# Mutating a minibinder against a bacterial acyl-CoA thioesterase

The target is a bacterial acyl-CoA thioesterase, a type of enzyme that hydrolyses acyl-CoA to a free acid and coenzyme A. The site is mostly a face of β-strands, bordered by loops and helices, and the binder is an 87-residue minibinder. Nothing here was assayed: the structures and all effects on binding are model predictions.

Target sequence: MAGSVETYRGVAYPWLCDSMGHMNTQFYAMLFDGAGFHFLAMIAPYSELAPRRLGWADVRQTTEYKHEVRGGSLLVITTRLLKVGTSSVTYLHEMRNAESGVLHSTSELVTVLFDLDARKAAPLDAAARARASTLLA

Starting binder: GRYKTDENGGPYTYGDIYFTFEGLPVDKDLTEYAKALDDDAPDFDDQADAVLDVMVAELEKFAEEHGVSDSELIEAWMPSQQFPSYN

Predicted complex (target, then binder):
């Protein structure tokens, strides 16, 4: 996929699944959170944000479950940047079976850079905007 | 185990869509604010900032009503939204 980057890869271990052998939605959320950490760090890593007392705040997350993940499945998440605003980024995670290519789930987020002291949105700086522009393809 | 229904239904395939504010310690349901964001609007940035302002206001209200420090709650909110935690 043009513009998509791999942000997570893992296994649907038995303890992530219910008694029917299908992965619980809470673990979909956990894997998407990990993918989000990796992706947002590509734009503005926490090591740069924390000293400036900036953080990423999710203001919308839309998750769709398309195909059940069975225990033992090999999973890959790819992430694509959809939009860059003044203070926000919009991005799409796609969780696929790494062997079959079946699309299991998607999660689209709108995330805003947040100034903890001002308690307001903060604009992306030039470095973050430059990194984001390389991901928009 | 599915998030929407937990007993019967088909265990294999469904097209559920969820808006989520998991981990935000607030009493108010903010889903309709998030749903109102219009990705194609020329003022999308202002809309996204407005949702964040509502989230902060509700978090401050929660802190006051529960007798906890809003500064501590906001700082805990930022790391707890993102895993793993770093200083």
């Amino acid at each position: 996929m043009a513009g998509s980057v791999e942000t997570y890869r893992g296994v649907a271990y038995p303890w992530l699944c219910d008694s029917m052998g299908h992965m619980n939605t809470q673990f979909y959320a956990m894997l998407f959170d990990g993918a989000g950490f990796h992706f947002l760090a590509m734009i503005a890593p926490y090591s740069e944000l924390a000293p400036r007392r900036l953080g990423w705040a999710d203001v919308r997350q839309t998750t769709e479950y398309k195909h059940e993940v069975r225990g033992g499945s090999l999973l890959v998440i790819t992430t694509r940047l959809l939009k860059v605003g003044t203070s926000s980024v919009t991005y799409l995670h796609e969780m696929r079976n790494a062997e079959s290519g079946v699309l299991h789930s998607t999660s689209e987020l709108v995330t805003v850079l947040f100034d903890l002291d001002a308690r307001k949105a903060a604009p992306l700086d030039a470095a973050a905007r430059a990194r984001a522009s390389t991901l928009l393809a | 185990g599915r998030y929407k229904t937990d007993e019967n239904g088909g265990p294999y395939t469904y097209g559920d869509i969820y808006f989520t504010f998991e981990g935000l310690p607030v009493d108010k349901d903010l889903t309709e604010y998030a749903k109102a964001l219009d990705d194609d609007a020329p003022d999308f940035d202002d809309q996204a900032d407005a949702v964040l302002d509502v989230m902060v206001a509700e978090l401050e209200k929660f802190a006051e009503e529960h007798g906890v420090s809003d500064s501590e709650l906001i700082e805990a909110w930022m790391p707890s939204q993102q895993f793993p935690s770093y200083n």

Initially, the binder's second and third helices cover the target's Ala57, Val59, Val112 and Phe114, while acidic binder residues pair with the target's Arg53, Arg60, Arg119 and Lys120. Each trial mutates the running best and is compared with it.

## Trial 1: F83K

With F83K in place, predicted binding is about the same as for the starting design, which remains the running best. The binder's Phe83, in the loop after helix 3, packs against the target's Phe37, whereas lysine finds no lasting partner. That aromatic contact seems to contribute little.

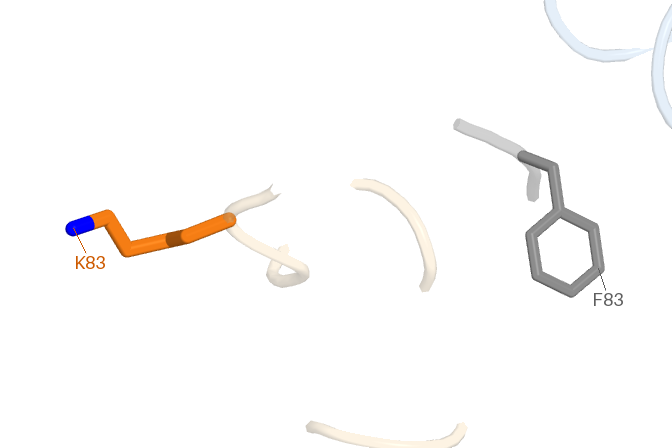
F83K, with no target residue near enough to draw; close-ups show the old side chain in gray, the new one in orange and target residues in blue. The close-ups each come from a single predicted structure, whose polar contacts are dashed; the text counts only contacts that most of the models share.

## Trial 2: E75W

Predicted binding deteriorates sharply after E75W, so it is dropped. Glu75, on binder helix 3, forms a salt bridge with the target's Arg53 and rests against its Leu116. Tryptophan keeps neither contact. The binder shifts, its Ile74 leaving the target's Phe114 and Arg119, and its Met78 leaving Gly55. Swapping the charge for a bulky ring probably unseats this helix.

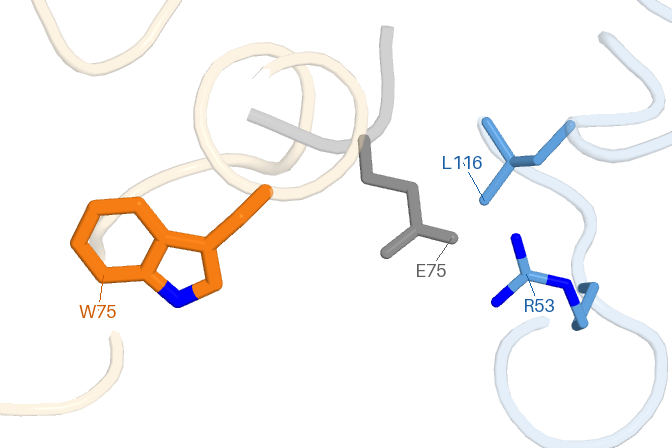
E75W with the target's Arg53 and Leu116.

## Trial 3: I17H+M55L

One would expect the I17H+M55L variant to bind more weakly than the running best, and it is discarded. In binder strand 1, Ile17 grazes the target's Thr62, while histidine grazes Ala29 and Gln61. In helix 2, leucine retains Met55's packing on the target's Val59. However, the pose moves, separating binder Asp49 from target Ala121 and binder Trp77 from target Phe114. Either mutation could be responsible.

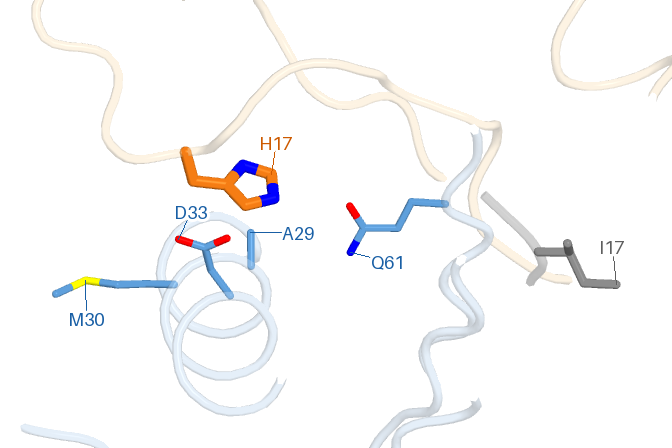
I17H with the target's Ala29, Met30, Asp33 and Gln61.

## Trial 4: L52M

The L52M variant loses predicted affinity and is not kept. Leu52, on binder helix 2, sits against the target's Val112, Phe114 and Ala121. Methionine keeps Phe114 but otherwise reaches toward Ala57 and Val59. As the binder shifts, its Met55 comes off Val59 and its Asp16 approaches the target's similarly charged Glu64. Branched leucine seems to fit this patch better than a longer, flexible chain.

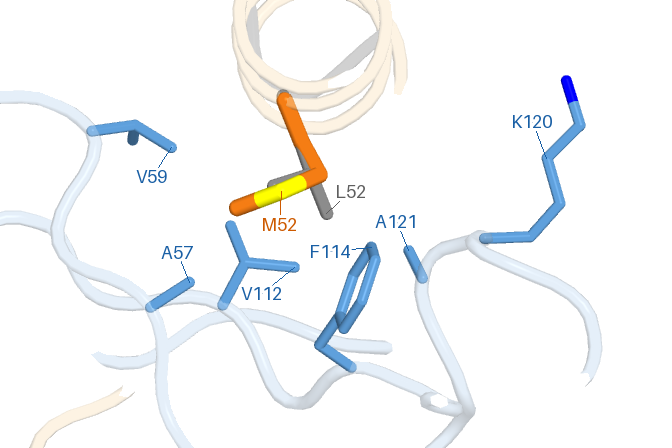
L52M with the target's Ala57, Val59, Val112, Phe114, Lys120 and Ala121.

## Trial 5: A48S+E60P

Once A48S+E60P is in the sequence, predicted affinity is far lower, and the pair is rejected. Both sit in binder helix 2, where Ala48 lightly touches the target's Val59, Val110 and Val112, and Glu60 forms a salt bridge with its Arg119. The variant cannot be placed reliably, so its contacts are unknown. Proline may disrupt the helix, and serine may be too polar beside the valines, but the effects are not separated.

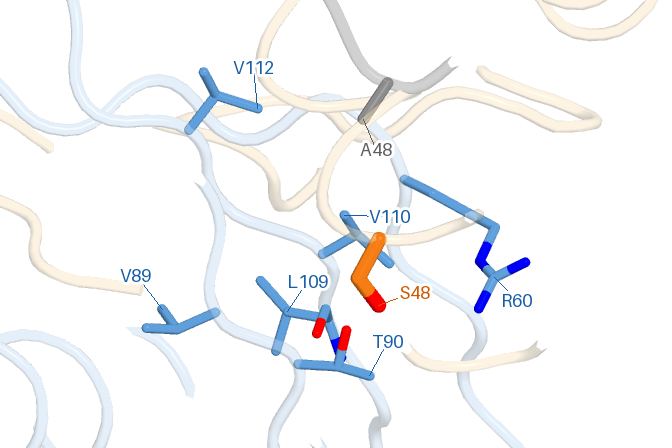
A48S, overlaid on the earlier pose, with target residues including Thr90, Val110 and Val112.

## Trial 6: D53Y+Q81Y

Computed binding after D53Y+Q81Y is greatly reduced, and neither mutation is retained. In binder helix 2, Tyr53 gives up the aspartate's salt bridge to the target's Lys120. In helix 3, Tyr81 packs on the target's Arg53 and Leu116, where glutamine had no stable contact. The pose changes, and although the binder's N-terminal loop gains contacts, its Ala34 and Leu37 lose the target's Arg60. The new packing apparently does not compensate for the rearrangement.

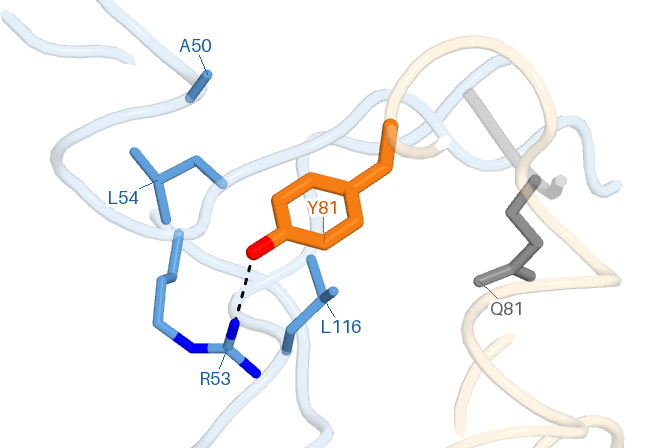
Q81Y with the target's Ala50, Arg53, Leu54 and Leu116.

## Trial 7: R2M

With R2M, modelled binding is essentially level, so the starting design stays. Arg2, in the binder's N-terminal loop, only brushes the target's Glu68, and methionine makes no persistent contact. There is probably little here to lose.

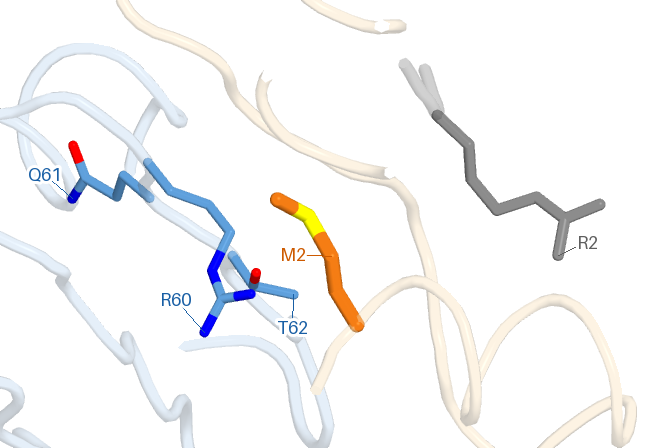
R2M with the target's Arg60, Gln61 and Thr62.

## Trial 8: D49S

Predicted binding improves after D49S, making this the running best. Asp49, on binder helix 2, packs against the target's Ala121; the smaller serine just skims Ser87, Val112 and Ala121. One turn away, binder Asp45 trades a hydrogen bond with the target's Thr86 side chain for bonds to the backbone of Ser87 and Ser88. Binder Leu37 also loses its backbone hydrogen bond to target Arg60. Removing a charge beside nonpolar residues may let Asp45 settle more snugly against the target's loop.

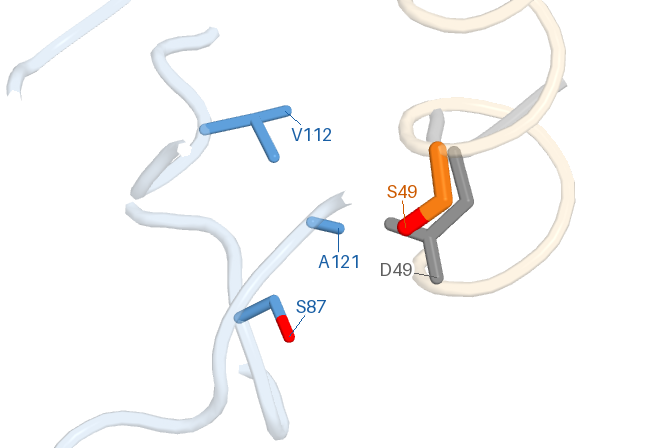
D49S with the target's Ser87, Val112 and Ala121.

## Trial 9: P25K

The P25K variant is expected to bind more tightly, and it becomes the running best. Neither proline nor lysine at this position in binder strand 2 makes steady contact with the target. Yet the pose shifts: binder Gly9 and Tyr12 form backbone hydrogen bonds with the backbone of the target's Tyr65 and Thr63, respectively, and binder Thr13 packs on target Arg60. Proline lacks an amide hydrogen and fits strands poorly, so replacing it may help the binder's sheet line up with the target's strand.

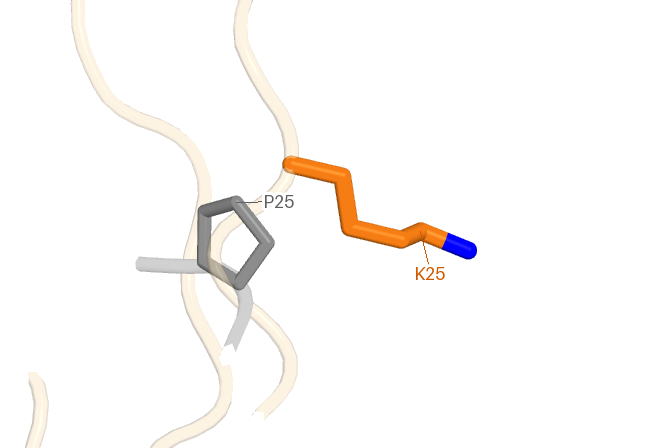
P25K, with no target residue close enough to be drawn.

## Trial 10: D53E

The D53E variant keeps its predicted affinity and is not adopted. By now the binder's Asp53 only grazes the target's Arg119 and Lys120, and the longer glutamate holds neither. Binder Tyr3 also leaves target Ala29, at no evident cost. Position 53 looks peripheral in this pose.

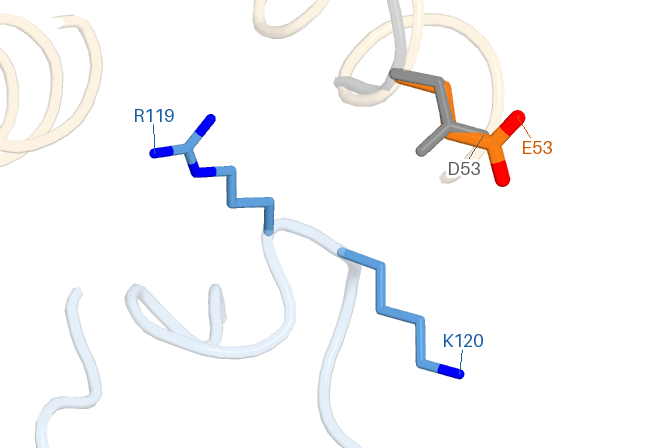
D53E with the target's Arg119 and Lys120.

## Trial 11: G15L+P79A

Once G15L+P79A is introduced, predicted affinity is higher, and both mutations are carried forward. In binder strand 1, Gly15 hardly reaches the target's Val59, whereas leucine packs against it as binder Met55 withdraws. Position 79, in helix 3, has no stable target contact either way. Nearby, binder Gln82 gains a hydrogen bond to the backbone of target Trp56, and binder Phe83 adds packing on target Tyr46. Leucine plausibly fills a hydrophobic gap and alanine may regularize the helix, but neither is tested alone.

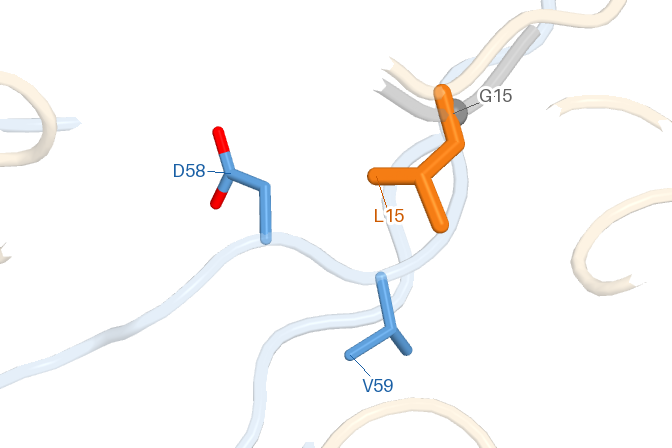
G15L with the target's Asp58 and Val59.

## Trial 12: N8D+Y12R

Modelled binding after N8D+Y12R is little changed, so the running best stands. The binder's loop residue Asn8 packs on the target's Lys66 and hydrogen-bonds to its backbone; aspartate does neither. In strand 1, Arg12 loses tyrosine's packing on target Tyr65 but preserves the backbone pairing with Thr63. Binder Gly9 loses its bond to Tyr65, suggesting that this end of the pairing can loosen cheaply.

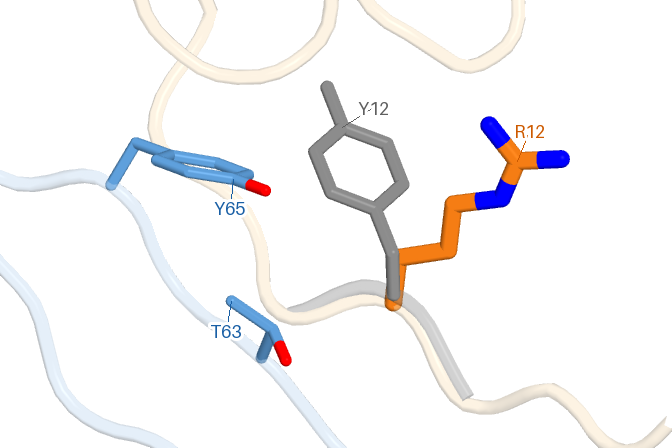
Y12R with the target's Thr63 and Tyr65.

## Trial 13: E60L+F83L

With E60L+F83L, predicted binding roughly matches the running best, which is retained. Binder Leu60 merely brushes the target's Arg119 in place of the salt bridge, and binder Val56 loses that arginine too. Leu83 only grazes the target's Phe37, where phenylalanine packed on Phe37 and Tyr46. These contacts appear dispensable, so losing the salt bridge alone is unlikely to explain trial 5.

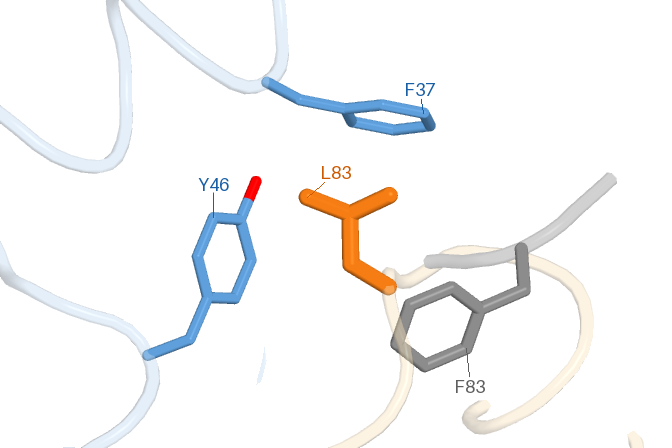
F83L with the target's Phe37 and Tyr46.

## Trial 14: Y12H

Computed binding remains comparable after Y12H, which is not taken up. Like arginine, histidine at binder position 12 keeps the backbone bond to the target's Thr63 and loses the packing on Tyr65. Binder Thr5 now packs on Tyr65, and binder Arg2 pairs with target Asp33, without net benefit. Position 12 seems to work mainly through its backbone.

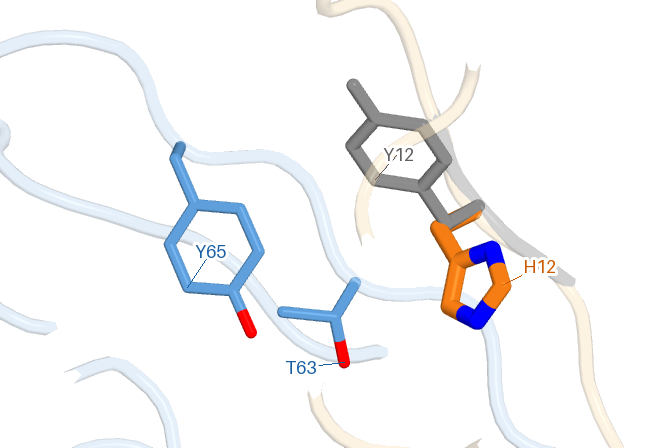
Y12H with the target's Thr63 and Tyr65.

## Trial 15: Y3I

One would expect the Y3I variant to bind about as tightly as the running best, so it is set aside. Tyr3, in the binder's N-terminal loop, rests on the target's Thr25, while isoleucine rests on Tyr65. Binder Tyr86 gains a backbone hydrogen bond to target Gln26. The exchange looks even.

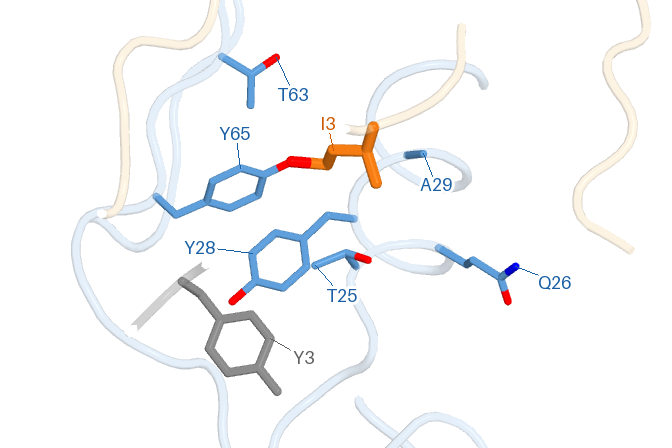
Y3I with target residues including Thr25, Gln26 and Tyr65.

## Trial 16: K4Q

The K4Q variant holds its predicted affinity and does not replace the running best. Lys4, in the same binder loop, has no lasting target contact. Gln4 hydrogen-bonds through its backbone to the target's Thr25, but this apparently adds little.

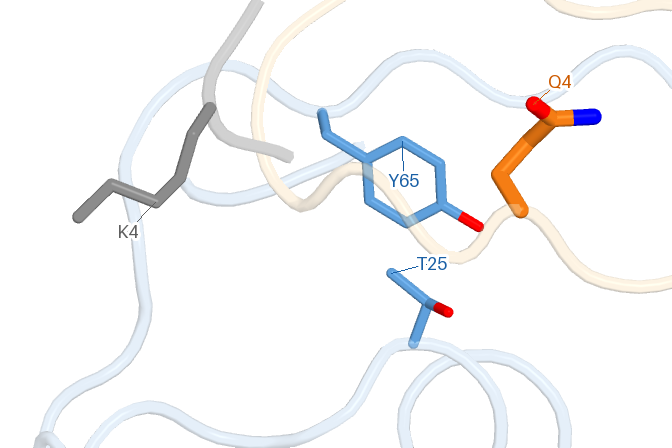
K4Q with the target's Thr25 and Tyr65.

## The resulting design

The best design overall is G15L+P25K+D49S+P79A, from trial 11. It is predicted to bind far better than the start, with a confidently modelled interface.

Final sequence: GRYKTDENGGPYTYLDIYFTFEGLKVDKDLTEYAKALDDDAPDFDDQASAVLDVMVAELEKFAEEHGVSDSELIEAWMASQQFPSYN

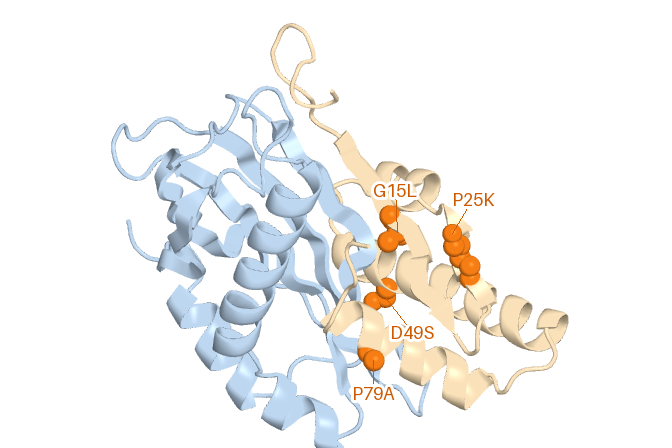
The final complex, with the target in pale blue, the binder in pale orange and the mutated side chains as orange spheres.

## What this target wants

The predictions favor hydrophobic cover over the target's Ala57, Val59, Val112 and Phe114, supplied by the binder's Leu15, Val51, Leu52, Val56, Ile74, Trp77 and Met78. At position 52, leucine is preferred to methionine.

Around that core, they favor keeping binder Glu75 opposite target Arg53, and a small, neutral serine at binder position 49, with Asp45 bonded to the target backbone from Thr86 to Ser88. Binder Asp39 and Asp70 pair with the target's Arg60 and Arg119, though neither is tested by mutation.

They also favor backbone pairing of binder Tyr12 and Tyr14 with the target's Thr63 and Gln61, seemingly helped by removing the binder's Pro25. Binder positions 2, 3, 4, 8, 12 and 83 tolerate the replacements tried.

The main thing to avoid is a bulky aromatic at binder position 75. The pairs A48S+E60P, D53Y+Q81Y and I17H+M55L are also disfavored, with individual blame unresolved. Every predicted loss comes with a shifted or unreliable pose, so judge a new contact by what happens to the rest of the interface.